An asparagine in a loop of an enamine/imine deaminase from Betaproteobacteria draws hydrogen bonds from four residues of the starting nanobody. Beside it on this target lie a helix carrying charged residues and a cysteine, and a patch with two glutamates. All structures and binding outcomes here are computer predictions, not measurements.

Target: MSISTSGPVTRHHVGARLSEIAIHHGTVYLAGQIPENSPGADMRVQTEEVLCHVERLLNEAGSSKAHILMCQIFIREAQDIAAMNAVWDAWIVPGHTPPRATVIAPAINPDYRIEVIVTAAQIAAD

Starting nanobody, numbered sequentially: QVQLVESGGGLVQAGGSLRLSCAASGYTVSDYDHGWYRQAPGKERELVAGIVLGSDSAYYADSVKGRFTISRDNAKNTVYLQMNSLKPEDTAVYYCAARKRRQRGLAYWGQGTQVTVSS

The predicted pose of the binder on its target:
Amino acid sequence: MSISTSGPVTRHHVGARLSEIAIHHGTVYLAGQIPENSPGADMRVQTEEVLCHVERLLNEAGSSKAHILMCQIFIREAQDIAAMNAVWDAWIVPGHTPPRATVIAPAINPDYRIEVIVTAAQIAAD
Amino acid sequence: QVQLVESGGGLVQAGGSLRLSCAASGYTVSDYDHGWYRQAPGKERELVAGIVLGSDSAYYADSVKGRFTISRDNAKNTVYLQMNSLKPEDTAVYYCAARKRRQRGLAYWGQGTQVTVSS
């Protein structure tokens, strides 16, 4: 790995419109994670899927859910916040809870109740 | 040519078990998200269980959590659904699907396998 003041950007899963992961100077940026496999499911199922995606991508990028720097959550309906929080509370690492913001936003796809955006720090190498 | 072929369905008494298999060809199963879905007569297709690419992490519909287990065997290029403690309400056609992330509307589906649970 080379070190420079501007450093190269590493990307994973580069698509035509977006990359799933971008890494720069040890910071990991994930594309917004959506419940593509559980459309129309309730908030518990959709949140579990989305957090599975987050955890998988962070691990691929040399990070973990204990190293999240910021988490932005968009939910479609306010009544879903309790179900989302129940899954979140079971998923987070005690003592390593990330900064989080949750807001209501209309979904372009009405079958999705949630989208999650994460930035994280890579785990330091020895 | 991507193909998904389900097998293992059939008639079983309530309380019984079945194991569904989804044999994949034309792609590597570890590169895709997979799910099992079901459709009962007069109902919309619903997620039963999902597994994310490159991971053993899985998620389940409330109606099957604790009874069904999704798994993947990369060496056999096959996805499984172990169904235990079956109930009559589990009667449906079960479909295996594979999805490459971010290719909305692009999912590959098997032809389905019937599961019938008698009381």
């Amino acid at each position: 790995m080379s070190i420079s003041t501007s450093g190269p950007v590493t990307r994973h899963h580069v698509g035509a419109r977006l990359s799933e992961i971008a890494i720069h100077h040890g910071t990991v940026y994930l594309a917004g994670q959506i419940p593509e496999n559980s459309p129309g499911a309730d908030m518990r199922v959709q949140t579990e899927e989305v957090l599975c995606h987050v955890e998988r991508l962070l691990n691929e990028a040399g990070s973990s859910k204990a190293h999240i720097l910021m988490c932005q959550i968009f939910i479609r309906e306010a009544q879903d916040i309790a179900a989302m929080n129940a899954v979140w509370d079971a998923w987070i690492v005690p003592g390593h809870t990330p900064p989080r913001a949750t807001v209501i936003a209309p979904a372009i796809n009405p079958d999705y109740r949630i989208e999650v955006i994460v930035t994280a720090a890579q785990i330091a190498a020895d | 040519q991507v193909q998904l072929v389900e097998s293992g369905g059939g008639l079983v008494q309530a309380g019984g078990s079945l194991r569904l298999s989804c044999a994949a060809s034309g792609y590597t199963v570890s590169d895709y998200d997979h799910g099992w879905y079901r459709q009962a007569p007069g109902k919309e297709r619903e997620l039963v269980a999902g597994i994310v690419l490159g991971s053993d992490s899985a998620y389940y519909a409330d109606s099957v959590k604790g009874r069904f287990t999704i798994s993947r065997d990369n060496a056999k290029n096959t996805v499984y659904l172990q169904m235990n403690s079956l109930k009559p309400e589990d009667t449906a056609v079960y479909y295996c699907a594979a999805r490459k992330r971010r290719q909305r509307g692009l999912a590959y589906w098997g032809q389905g396998t019937q599961v019938t649970v008698s009381s």

That asparagine is target N37. The binder's CDR2 lies along the target helix from E48 to R56, while CDR3 reaches target E20 and E36. Each design is built from, and compared with, the best design so far.

Following Y59->F and R99->K, predicted binding is enhanced. In CDR2, F59 gives up the tyrosine's hydrogen bond to target N37 but still rests against N37, E48 and E49. In CDR3, K99 stays against target E36, losing hydrogen bonds to its backbone and to N37. Lost bonds do not explain a gain, and neither change can be credited alone. Both are carried forward.

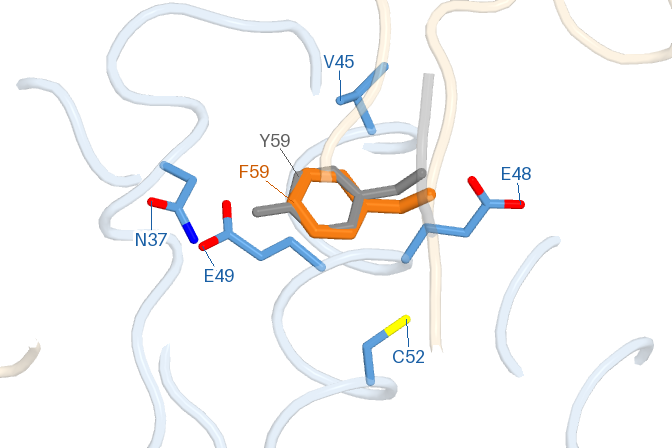
Y59->F beside target N37, E48 and E49, with the old side chain gray, the new one orange and target residues blue. Dashes in these pictures mark polar contacts in a single prediction; the text goes by what most predictions agree on, which may be fewer bonds.

The complex with a binder bearing A58->Y and R101->Y is likely far looser. In CDR3, R101 forms salt bridges with target E20 and E36 and a hydrogen bond to Q33, whereas tyrosine only leans on target H13 and L57. Binder position 58 loses its faint touch on target C52. The missing charge pairs are the likelier cause.

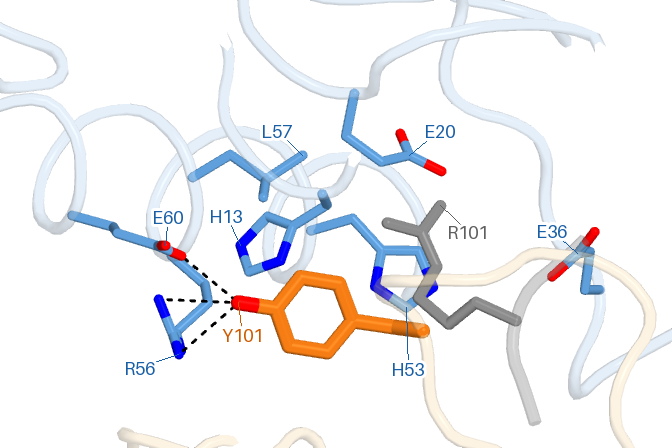
R101->Y among target H13, E20, E36 and L57.

Our model suggests that D33->N with L106->K hinders recognition of the target. In CDR1, N33 still meets target N37 but lacks the aspartate's hydrogen bond, perhaps because an amide is a weaker acceptor. Binder position 106 makes no lasting contact either way.

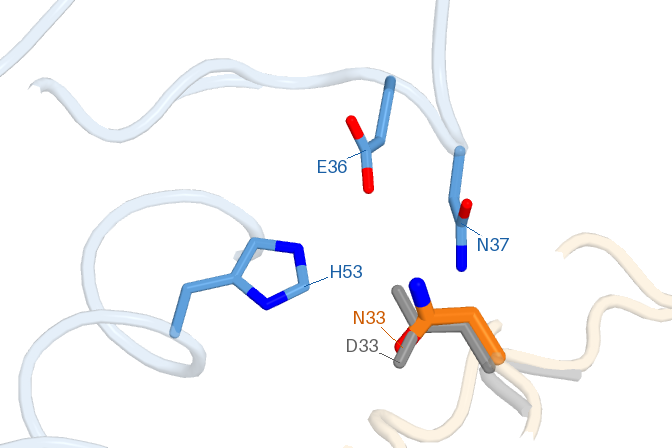
D33->N near target E36, N37 and H53.

If we introduce S55->R and R102->E, we can expect looser binding. Binder R102 pairs with target E20 and bonds to the G32 backbone. Glutamate, probably repelled by E20, lies against target H13 and V14 instead. Binder position 55 also leaves target R56, and binder D33 lets go of N37.

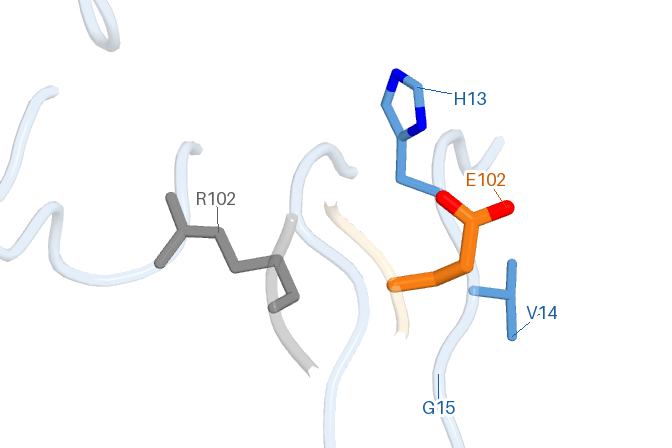
R102->E near target H13 and V14, with the old binder laid onto the new pose.

Here's the takeaway for D33->N with S55->E: predicted binding deteriorates sharply. Binder N33 only grazes target N37 and H53, again without the hydrogen bond. E55 could in principle pair with target R56, yet it loses even the contact that serine makes there.

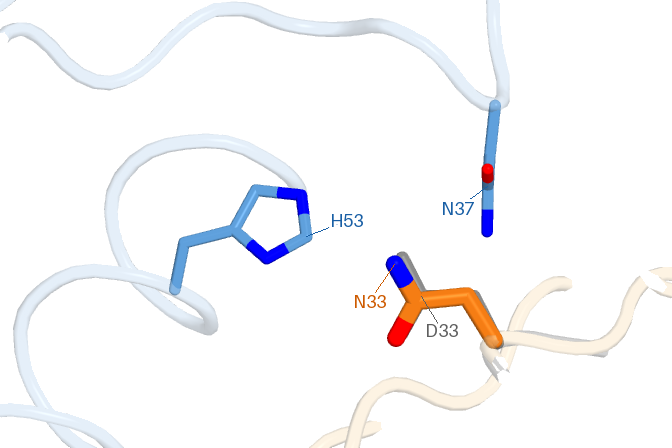
D33->N beside target N37 and H53.

The computed verdict on D33->P in the binder is much worsened binding. Proline touches target N37 but has no polar side chain to bond with it. The pose shifts, binder Y37 loses its bond to the N37 backbone, and binder V52 leaves target C52 and H53. This single change suggests that D33 helps position the wider interface.

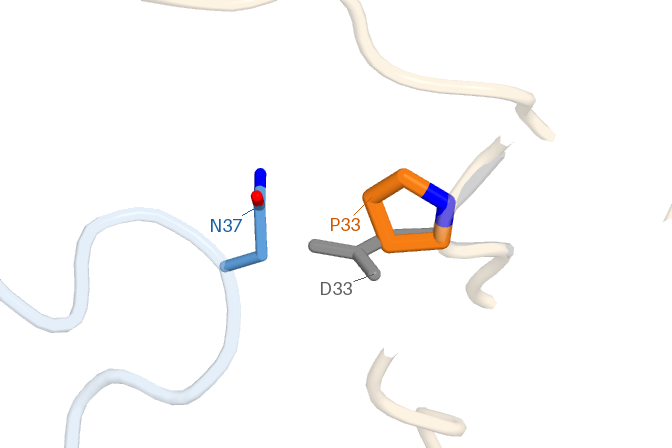
D33->P at target N37, with the old binder laid onto the new pose.

Following R101->H, modelled binding is reduced. Histidine hydrogen-bonds to target E20 and Q33, but the salt bridges to E20 and E36 disappear. Like tyrosine, it seems a poor substitute for a long cation between two carboxylates.

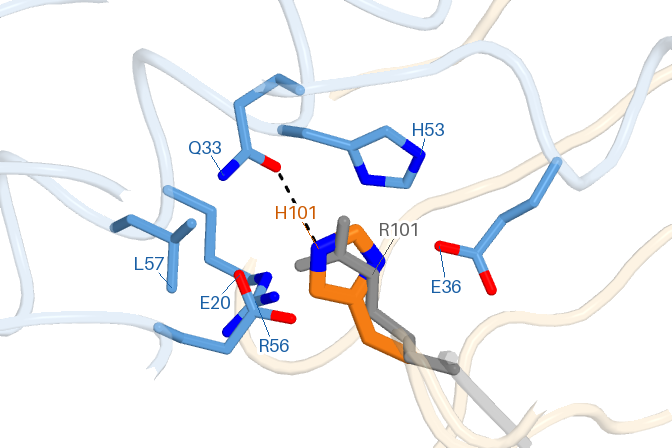
R101->H among target E20, Q33, E36 and H53.

The complex formed with F59->L in the binder is likely looser. Leucine keeps the contacts with target E48 and E49 but no longer reaches N37, and the pose shifts. A broad ring apparently spans the target's helix and loop better.

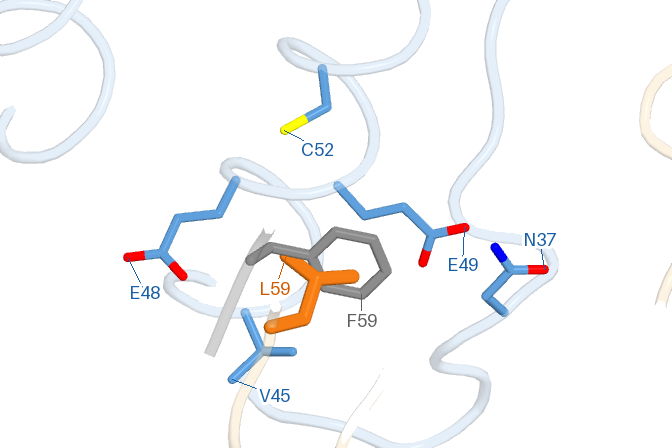
F59->L facing target N37, E48 and E49.

Our model suggests that A58->I with F59->Y severely hinders recognition. Beforehand, A58 brushes target C52 and F59 lies against N37, E48 and E49. Afterwards, the binder cannot be placed reliably, so contacts offer no explanation. The starting design accommodates Y59, which casts suspicion on isoleucine or the combination.

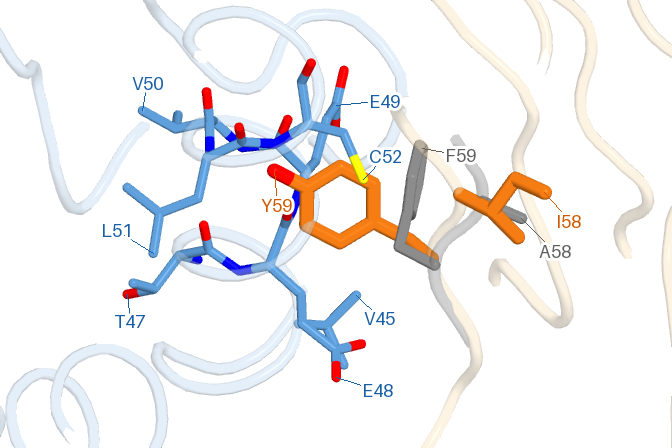
A58->I and F59->Y near target E48, E49 and C52, with the variant laid onto the earlier pose.

If we introduce L53->M and K99->R, we can expect tighter binding. In CDR2, methionine keeps leucine's packing and backbone hydrogen bond with target R56. The restored R99 only skims target E36 and N37, where lysine rests on E36, and binder S55 leaves R56. These contacts do not account for the gain. Both changes join the best design so far.

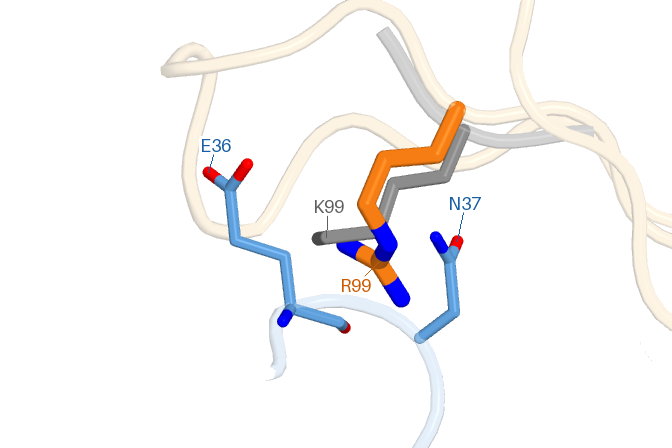
K99->R beside target E36 and N37.

The takeaway for Q103->H with R104->H is that predicted binding holds about steady. Binder position 103 grazes target E36 either way, while 104 loses its contact with target N109. These CDR3 side chains appear peripheral, and the changes are not kept.

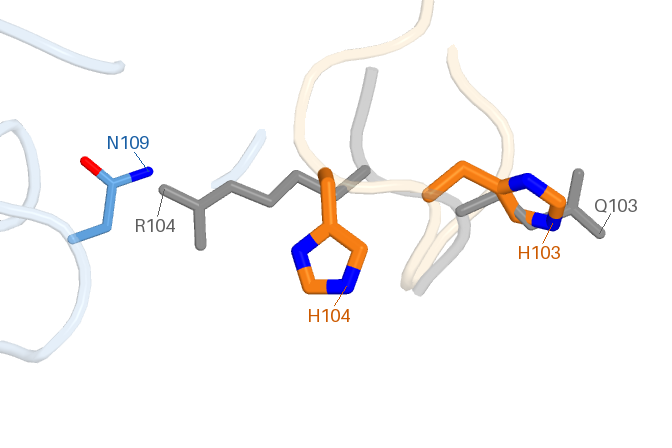
Q103->H and R104->H with target N109.

For F59->M with R102->W, the computed verdict is worsened binding. Methionine, like leucine, misses target N37. Tryptophan settles against target H13, giving up arginine's bonds to E20, G32 and E36. Binder R104 takes over the E20 and G32 interactions, apparently without making up the losses, which include binder K65's salt bridge to target E48.

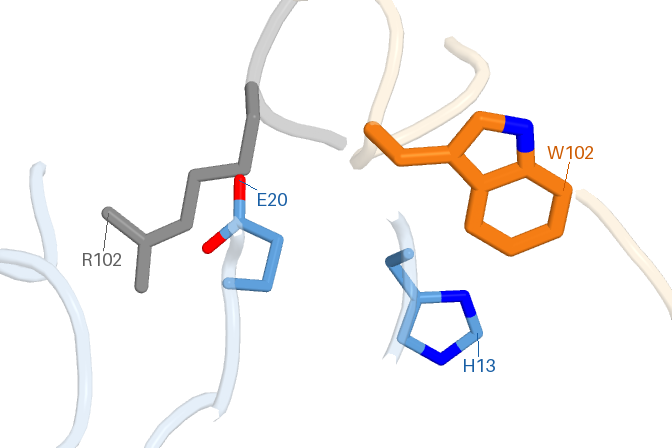
R102->W near target H13 and E20, with the old binder laid onto the new pose.

Following S57->L, predicted binding is enhanced. This CDR2 serine contacts only target C52, while leucine covers C52, E55 and R56. Charged residues have nonpolar stems, and burying these along with the cysteine plausibly supplies the gain. The change is carried forward.

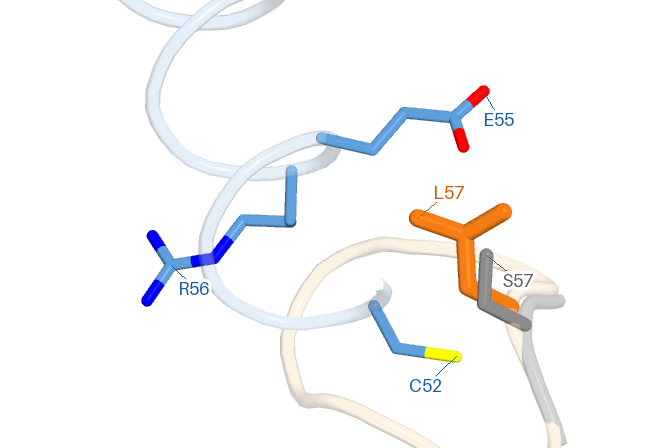
S57->L against target C52, E55 and R56.

The complex with a binder bearing D33->Y and R99->H is likely far looser. Y33 abandons target N37 for H53, while binder V52 and M53 lose contact with target H53 and R56, respectively. H99 bonds to N37 in place of the target E36 backbone, which R99 engages in the best design so far. The bulky tyrosine may be displacing CDR2, though the two changes cannot be separated.

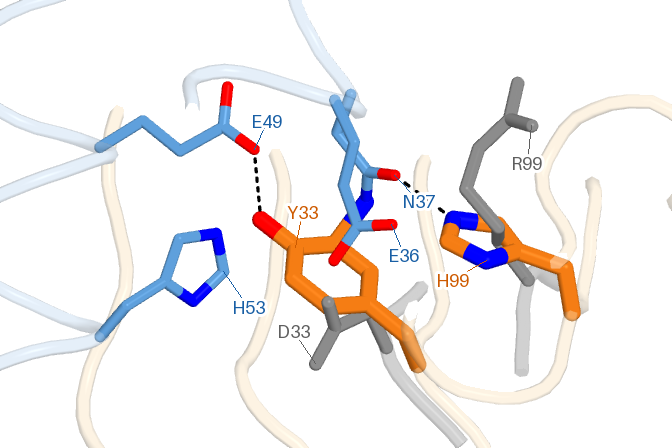
D33->Y and R99->H among target E36, N37 and H53.

Our model suggests that F59->D with R99->L greatly hinders recognition. No trustworthy pose emerges, so we can only reason from the old contacts. Aspartate would put negative charge where the ring meets target E48 and E49, and leucine's side chain cannot bond to the target E36 backbone.

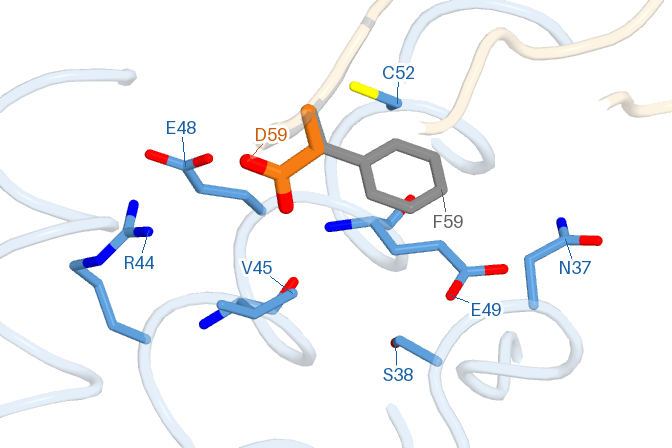
F59->D near target N37, E48 and E49, with the variant laid onto the earlier pose.

If we introduce L57->I and A58->P, we can expect looser binding. Isoleucine holds target C52 and E55 but misses R56, which binder S55 now touches. Proline, like alanine, hardly meets C52. Either isoleucine's earlier branching or proline's backbone constraint could be responsible.

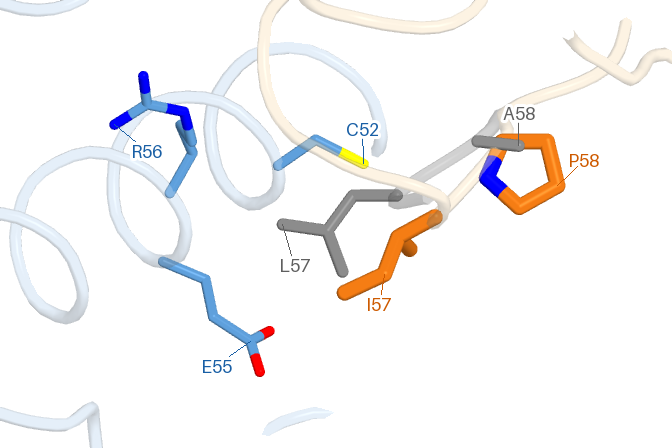
L57->I and A58->P beside target C52, E55 and R56.

Here's the takeaway for F59->D alone: predicted binding deteriorates sharply. Without the ring against target N37, E48, E49 and C52, the binder finds no dependable placement. This change suffices for a large loss, probably through both lost packing and repulsion from the glutamates.

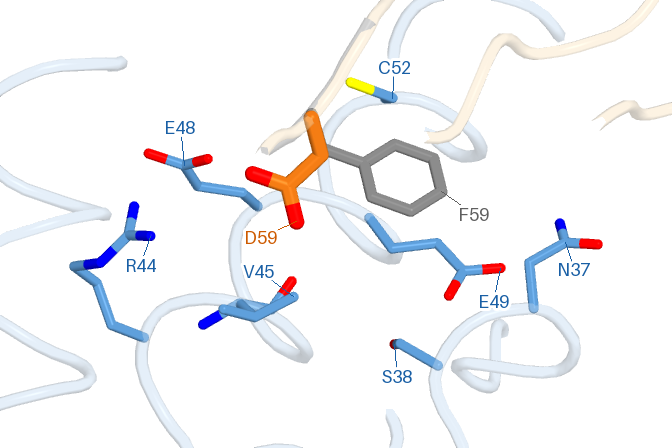
F59->D facing target E48, E49 and C52, with the variant laid onto the earlier pose.

The best design overall carries L53->M, S57->L and Y59->F, with position 99 back to arginine. It is predicted to bind far better than the start, with a confidently modelled interface.

Final nanobody: QVQLVESGGGLVQAGGSLRLSCAASGYTVSDYDHGWYRQAPGKERELVAGIVMGSDLAFYADSVKGRFTISRDNAKNTVYLQMNSLKPEDTAVYYCAARKRRQRGLAYWGQGTQVTVSS

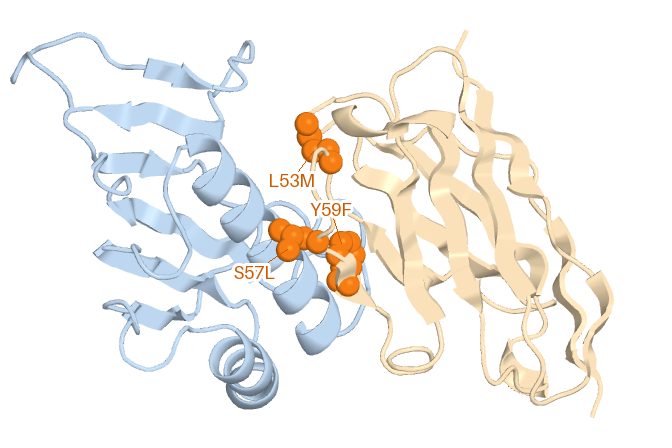
The final complex, with the target pale blue, the binder pale orange and side chains that differ from the start as orange spheres.

Against this target, the predictions favor nonpolar CDR2 side chains along the helix: phenylalanine at 59, spanning target N37 and the E48 to C52 surface, and leucine at 57, reaching target R56. Binder V52 and M53 pack alongside, although methionine's own contribution is never isolated. Around them, the predictions favor specific polar partners: aspartate at 33 for target N37, and arginines at 101 and 102 for the acidic patch at target E20 and E36. Framework D62 and K65 add salt bridges to target R44 and E48.

The predictions disfavor negative charge at binder positions 59 and 102, rings in place of arginines 101 and 102, and every tested replacement of D33. Designs that replace binder A58 also fare worse, though always alongside a second change.